Designing a nanobody against a nuclear transport factor 2 family protein

The target is a nuclear transport factor 2 family protein from Geovibrionaceae.

Target sequence: MTETLTPSEIIQFRAECYRNLDGRGVFSLYSERSELCRFFSEESFHDHFSRQTAGSTHAGVKIVSEQCKGGLAEVKYIEYIHEGALLVSYYSKTALVTEDGQWKILRESREMRKNAITT

Starting nanobody, numbered sequentially rather than by an antibody scheme: QLQLVESGGGLVQAGGSLRLSCTASGRPPAMGWFRQGPGKEREFVASIIWFLGKTYYADSVKGRFTISRDNAKNTLYLQMNSLKSEDTAVYYCAKPRSPLSLLKGPSPDDVDVWGKGTRVTVSS

Modelled complex:
């Protein structure tokens, strides 16, 4: 029996892969139709990921909402990232599609929270 | 580079129990156990998604084996109860290439990093 992850669980997985410096894991969560998969192969993303993560680390996510309609989903979440000595948060939004019975990331956007201090 | 080191293998009589450990140098979000019996291909045994608490088992071990983790020690465990002679194998800790592959009956080709293995022999 095959089990699947929910859209929100995919977002949480992505954060955990980043936190553990698992570039192949990150790549595997993306739809073949995403810009990431059209621009990178698994190996080229692995190499890129290794160079790009210096100086910042993923600190987690807080899921705000998940909406599914047919084979499409949207997750809104707050994303926390250490950028040098600062903890920065973002409003993040991810669109997902199903591929072979599993949710995969299609598009994503984020913007830094204005005056985003977790108080 | 992630490194995986298994321990806890040994000789045990049928019906007995044994606990395997795998210490990881990192904390990949999903990990699993595979095994290779004499003259056989490596086969999936069990897997876990650390932060979701989701576990998966091959039908041949379901109800007898339990996968778990200790976050503080960064250690993956496999508790093996009611052991049978068919369980005789080298057991491998594994990190999958895609964490999603562990949800659909993974093969050895889905593994990114293998441990060196620990031998379990079940005598009748």
């Amino acid at each position: 029996m095959t089990e699947t992850l929910t859209p929100s669980e995919i977002i949480q997985f992505r954060a955990e892969c980043y936190r553990n410096l698992d570039g192949r894991g990150v790549f595997s969560l993306y739809s073949e139709r995403s810009e990431l998969c059209r621009f990178f192969s698994e190996e080229s993303f692995h190499d890129h990921f290794s160079r790009q993560t210096a100086g910042s680390t993923h600190a987690g996510v807080k899921i705000v909402s998940e909406q599914c309609k047919g084979g499409l989903a949207e997750v809104k979440y707050i994303e926390y990232i250490h950028e040098g000595a600062l903890l920065v948060s973002y409003y993040s939004k991810t669109a997902l599609v199903t591929e072979d019975g599993q949710w995969k990331i299609l598009r994503e956007s984020r913007e830094m929270r204005k005056n985003a201090i977790t108080t | 580079q992630l490194q995986l080191v298994e321990s806890g293998g040994g000789l045990v009589q049928a019906g007995g129990s044994l606990r395997l450990s795998c210490t990881a140098s990192g904390r990949p979000p999903a990990m699993g156990w595979f095994r290779q019996g004499p003259g056989k291909e490596r086969e999936f045994v069990a897997s876990i998604i650390w932060f979701l608490g989701k576990t998966y088992y091959a039908d041949s071990v379901k109800g007898r084996f339990t996968i778990s983790r200790d976050n503080a020690k960064n250690t993956l465990y496999l508790q093996m109860n009611s052991l049978k002679s068919e369980d005789t194998a080298v057991y491998y800790c594994a990190k999958p290439r895609s964490p999603l592959s562990l949800l659909k009956g993974p093969s050895p080709d889905d593994v990114d990093v293998w441990g060196k293995g620990t031998r379990v022999t079940v005598s009748s």

All structures and binding outcomes here are computed predictions, untested by experiment.

The first mutant combines F51→L, R97→S and L103→W in the binder and shows reduced predicted binding. In the starting design, F51 rests against target Q12, F13 and E16, R97 forms a salt bridge with target E42, and L103 lies along target E3, T4 and L5. The mutant cannot be placed reliably on the target, and no single replacement can be blamed. The starting design remains the parent, the design on which the next mutant is built.

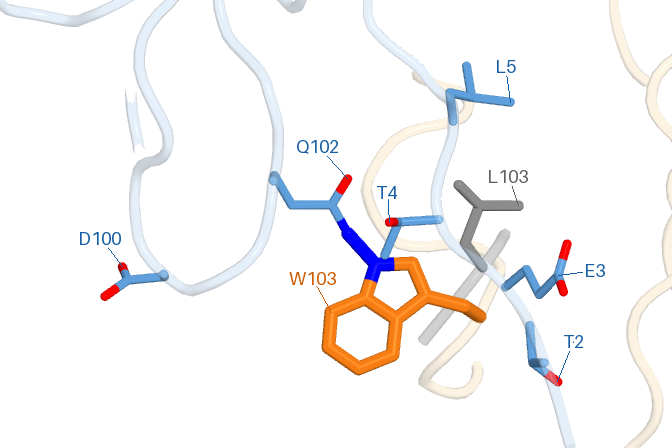
Binder L103→W near target E3, T4 and L5, with the old side chain gray, the new one orange and target residues blue. Only one of the repeated predictions is pictured each time, with dashes for its possible hydrogen bonds; the discussion ignores those that don't recur across predictions.

The P99→D replacement severely compromises predicted affinity and is dropped. Binder P99 sits against the ring of target F13, whereas the aspartate mutant has no dependable binding geometry. In this parent, the charge may cost a nonpolar contact without bringing anything in return.

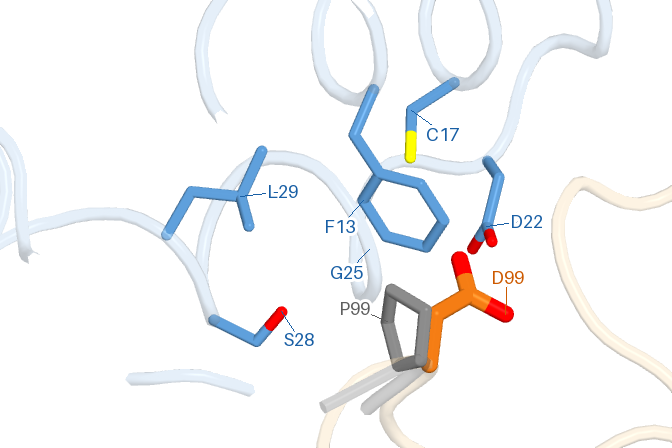
Binder P99→D among target F13, D22, S28 and L29.

S101→N is predicted to strengthen binding, and this mutant becomes the parent. Neither serine nor asparagine keeps a lasting contact with the target, so the contacts do not explain the gain.

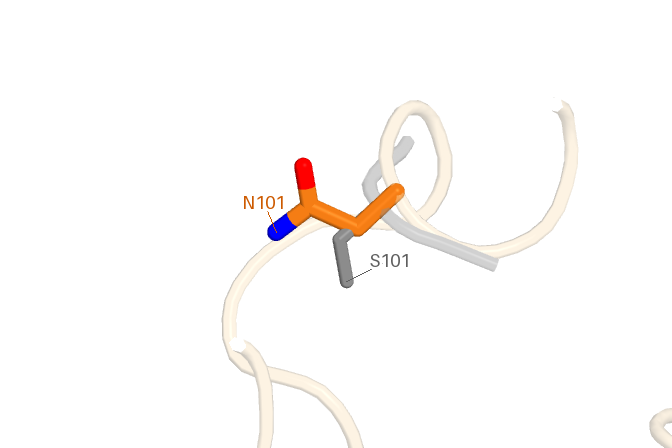
Binder S101→N, with no target residue near enough to draw.

Following D112→R, the modelled complex shows greatly impaired binding. In the parent, binder D112 forms a salt bridge with target R24, although it also lies near the acidic target D22. With arginine, no reliable pose emerges. Reversing the charge probably turns attraction to R24 into repulsion, and D112 stays.

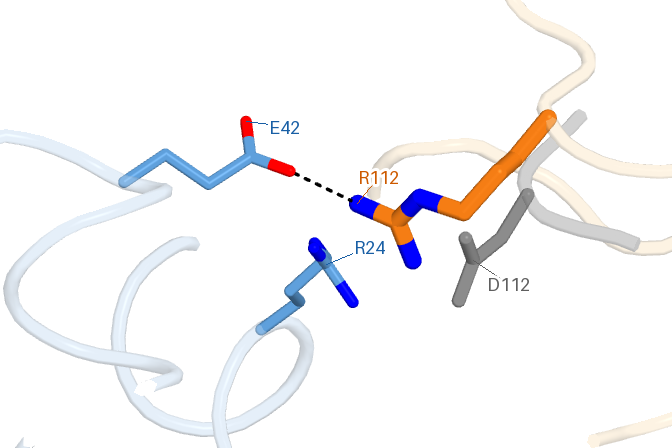
Binder D112→R with target R24 and E42.

Next to the parent, the D112→P mutant is expected to bind worse. Its placement is also uncertain. Proline adds no positive charge but still removes the carboxylate, so the two replacements together suggest that the bridge to target R24 is useful in this parent. D112 is again retained.

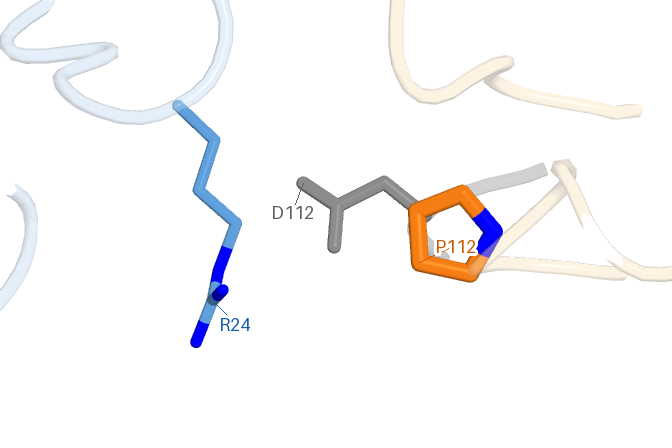
Binder D112→P beside target R24.

The A30→I mutant shows improved predicted binding and becomes the parent. Both side chains touch target F13, but the larger, branched isoleucine probably covers the aromatic ring more fully. Binder I49 also gains a contact with target L5, extending the hydrophobic packing.

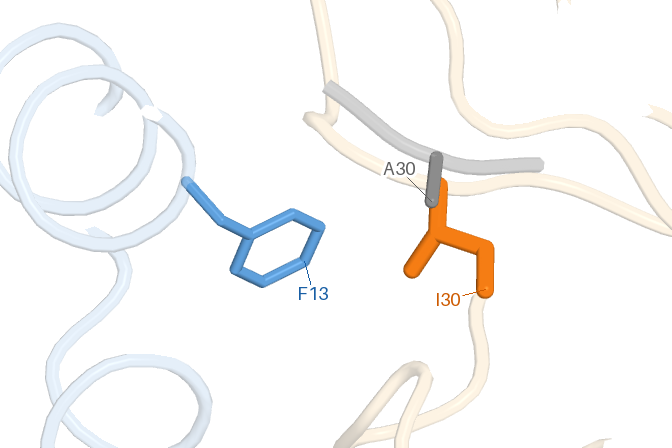
Binder A30→I beside target F13.

The S98→F replacement lowers computed affinity and is not kept. Binder S98 hydrogen-bonds to target S28, while phenylalanine gives up that bond to lie against target S28, L29 and Q102. A bulky ring on this partly polar surface apparently does not make up for the lost hydroxyl.

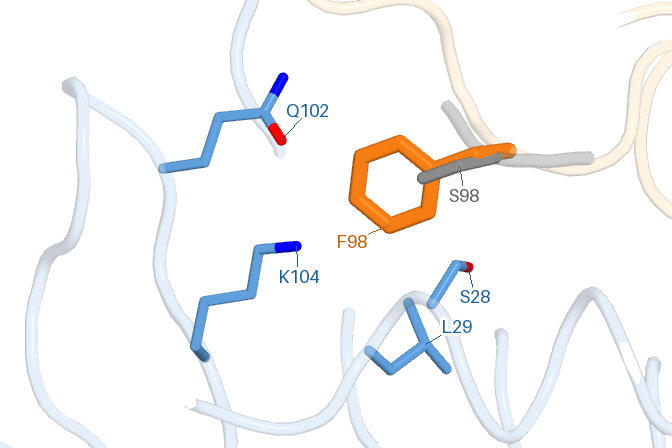
Binder S98→F with target S28, L29, Q102 and K104.

Tried again on the current parent, P99→D is predicted to strengthen binding and is carried forward. Proline here contacts target L5, F13 and L29, whereas aspartate rests against target S28. The surroundings adjust: binder S98 moves its hydrogen bond from target S28 to D22 and meets target F13, binder L52 reaches target L5, and binder R97 no longer sits near the like charge of target R24. Binder L100 loses touch with target K104.

The same replacement fared badly before S101→N and A30→I were present. One or both presumably make this new arrangement possible, which shows how much a replacement's value can depend on its background.

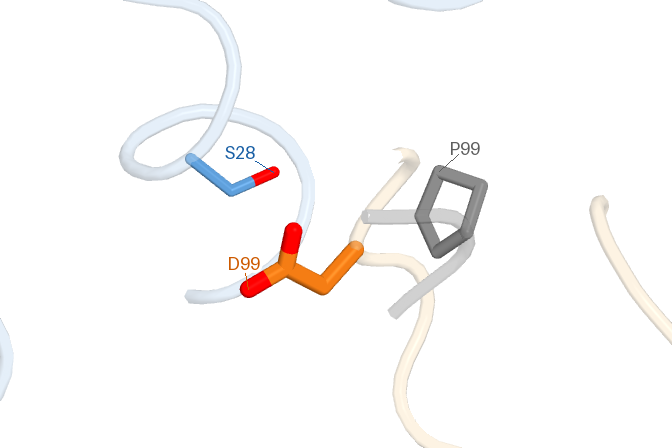
Binder P99→D beside target S28, with the old binder superimposed on the new pose.

Following P29→V, predicted binding is about the same, and the parent stands. Valine occupies the same patch as proline, formed by target F13, E16, C17 and N20, so either small nonpolar residue seems to suit it. Changes elsewhere may cancel: binder Y56 gains a hydrogen bond to the backbone of target E3, for example, while binder R27 approaches the like charge of target R19.

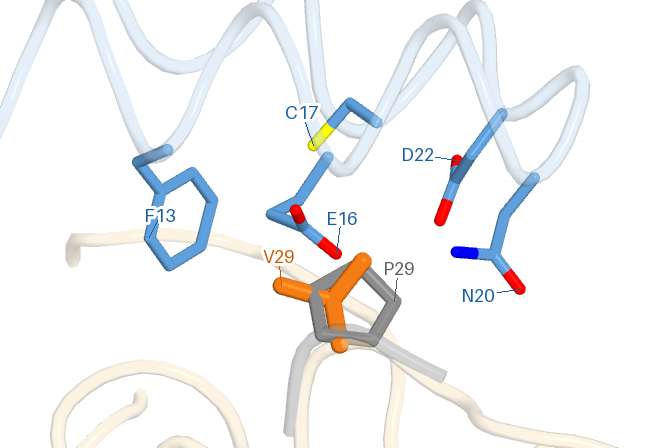
Binder P29→V with target F13, E16, C17 and N20.

Compared with the parent, a mutant combining P29→V, F51→V and R97→H is expected to bind better, and all three replacements are adopted. V29 keeps the proline's contacts. V51 retains target E16 but lets go of target Q12 and F13, and binder L52 now reaches Q12. H97 exchanges the arginine's salt bridge with target E42 for packing and a hydrogen bond with target R24, a plausible partner for a largely neutral histidine. Since P29→V alone made little difference, the gain probably involves the other replacements, but their effects cannot be separated.

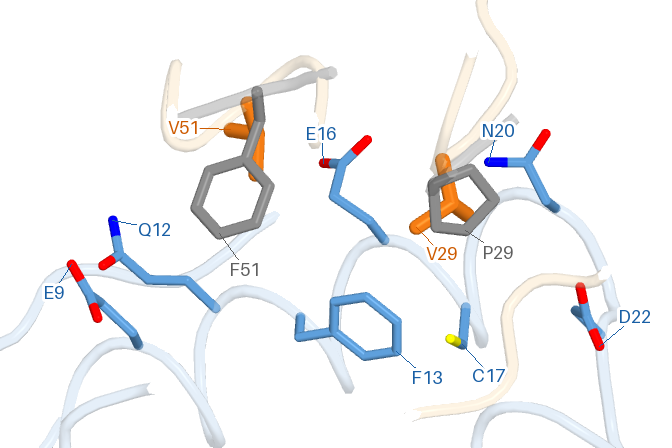
Binder P29→V and F51→V with target Q12, F13, E16, C17 and N20.

The R27→W mutant shows sharply reduced predicted binding and is discarded. Binder R27 forms a salt bridge with target E16 and a backbone hydrogen bond to target R19, while tryptophan only grazes target N20. Those polar links evidently outweigh the cost of holding an arginine near R19.

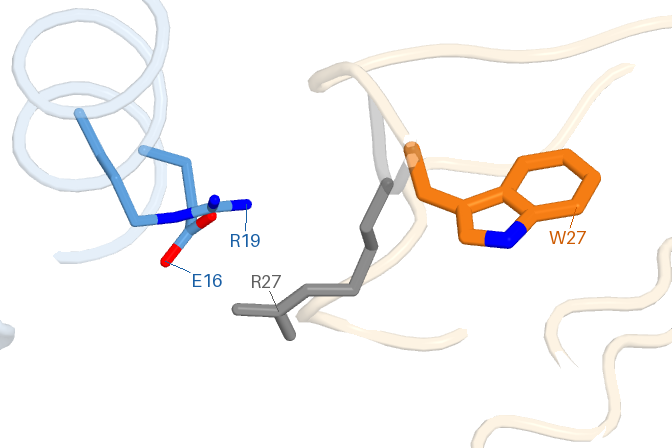
Binder R27→W with target E16 and R19.

The K54→R replacement leaves computed affinity essentially unchanged. Both residues pair with target E9, lean on target L5 and hydrogen-bond to the backbone of target T4. Arginine also bonds to the backbone of target T2, with no clear benefit. A long, positive side chain seems to be enough, and the parent keeps its lysine.

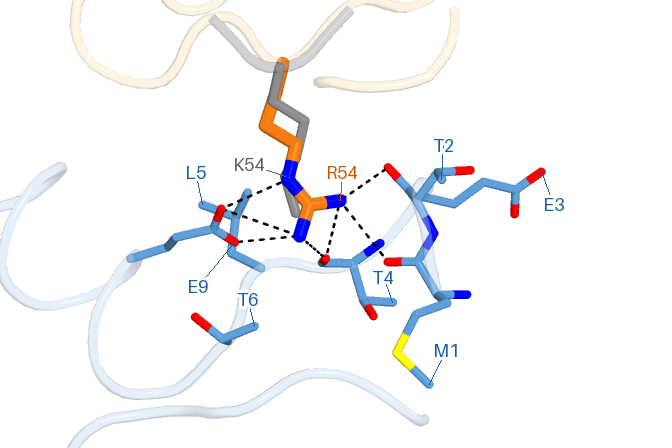
Binder K54→R with target T2, T4, L5 and E9.

Together, V51→Y, L100→K and L103→V are predicted to weaken binding greatly, and none is kept. In the parent, V51 touches target E16 and L103 only brushes the target, but L100 nestles among target L5, I10, S28, L29, Q102 and K104. The mutant yields no trustworthy pose. Placing lysine in that partly hydrophobic site, beside the positive K104, is a likely cause, although this replacement is not tested alone.

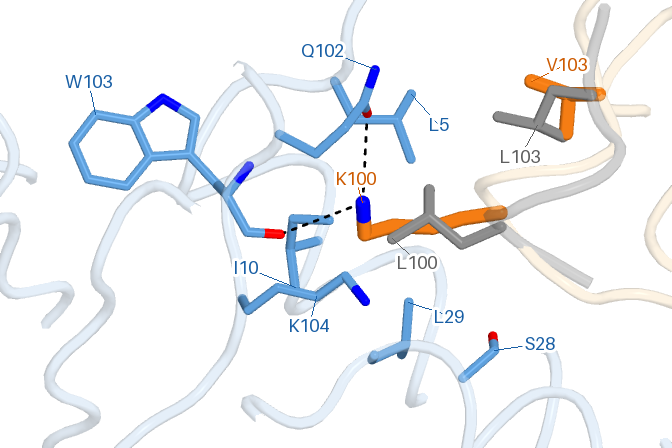
Binder L100→K and L103→V with target L5, I10, L29, Q102 and K104.

Following the reversion D99→P, the modelled complex shows much poorer binding, so aspartate stays. In the current parent, binder D99 forms a salt bridge with target R24, despite lying near target E42. Proline recovers contact with target L5 and F13, but the bridge disappears and the binder shifts. Binder R27 and Y56 lose their hydrogen bonds to target R19 and E3, and binder S98 switches from target D22 back to S28. The aspartate thus appears to support the whole pose.

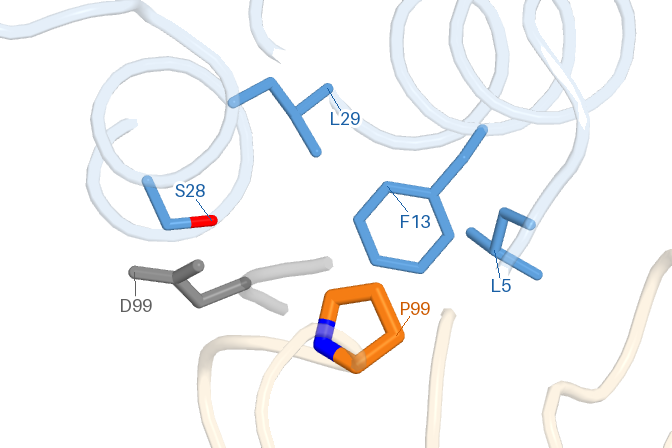
Binder D99→P with target L5, F13, S28 and L29, the old binder superimposed on the new pose.

Next to the parent, the H97→D mutant is expected to bind far worse and is set aside. Histidine packs and hydrogen-bonds with target R24, whereas aspartate finds no stable partner, and binder R27 loses its backbone bond to target R19. An opposite charge does not guarantee a salt bridge: aspartate may be too short to reach R24, or disfavored so near binder D99.

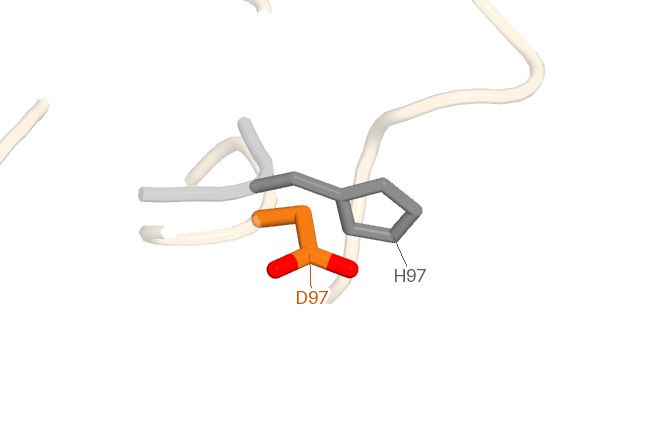
Binder H97→D, with the old binder superimposed on the new pose and no target residue near enough to draw.

The S98→T mutant shows roughly unchanged predicted binding, and serine is retained. Threonine preserves the hydrogen bond to target D22, adds packing against target F13, D22 and G25, and bonds backbone to backbone with G25. Elsewhere, binder N101 gains a hydrogen bond to target K104 and binder K54 loses contact with target L5. The shared hydroxyl seems to matter more than the added contacts.

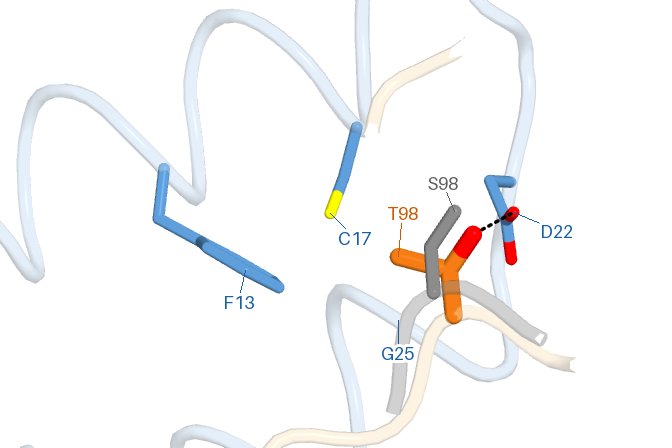
Binder S98→T with target F13, C17, D22 and G25.

The P28→L replacement strongly compromises predicted affinity and is rejected. Proline only skims target N20, and leucine makes similarly faint contact with target E16 and N20. Other contacts vanish, however: the backbone bond from binder R27 to target R19, and the packing of binder K54 and L100 against target L5 and S28, respectively. The rigid proline probably helps by shaping its loop.

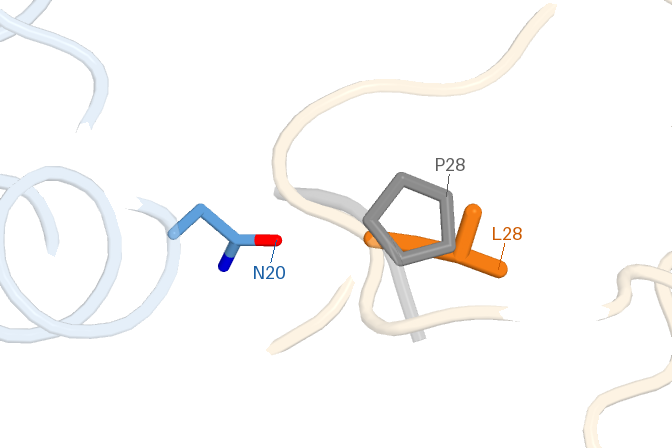
Binder P28→L beside target N20.

The best design carries P29→V, A30→I, F51→V, R97→H, P99→D and S101→N. Its interface is modelled with confidence, and it is predicted to bind far better than the starting nanobody.

Final sequence: QLQLVESGGGLVQAGGSLRLSCTASGRPVIMGWFRQGPGKEREFVASIIWVLGKTYYADSVKGRFTISRDNAKNTLYLQMNSLKSEDTAVYYCAKPHSDLNLLKGPSPDDVDVWGKGTRVTVSS

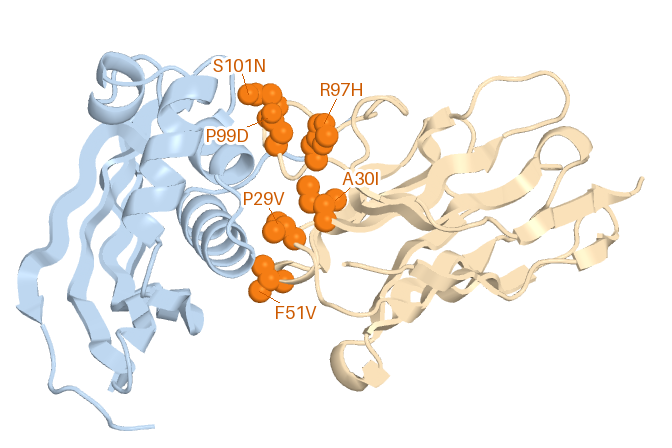
The final complex, with the target pale blue, the binder pale orange and the side chains that differ from the start as orange spheres.

Against this target, the predictions favor a hydrophobic center bordered by well-matched polar contacts. Binder V29, I30 and I49 cover target F13, with isoleucine preferred to alanine at position 30 and either valine or proline acceptable at 29. Binder I49, L52 and L100 gather around target L5, and L100 extends to target I10 and L29. At the border, long positive side chains at binder positions 27, 54 and 95 pair with target E16, E9 and D22, respectively. Binder H97 and D99 engage target R24, and a small hydroxyl-bearing residue at binder position 98 bonds to target D22.

The predictions disfavor bulky aromatics at binder positions 27 and 98, aspartate at 97, leucine in place of P28, arginine or proline in place of D112, and possibly a positive charge at 100. They favor aspartate at 99 only in designs that already carry I30 and N101, so those residues are best kept together.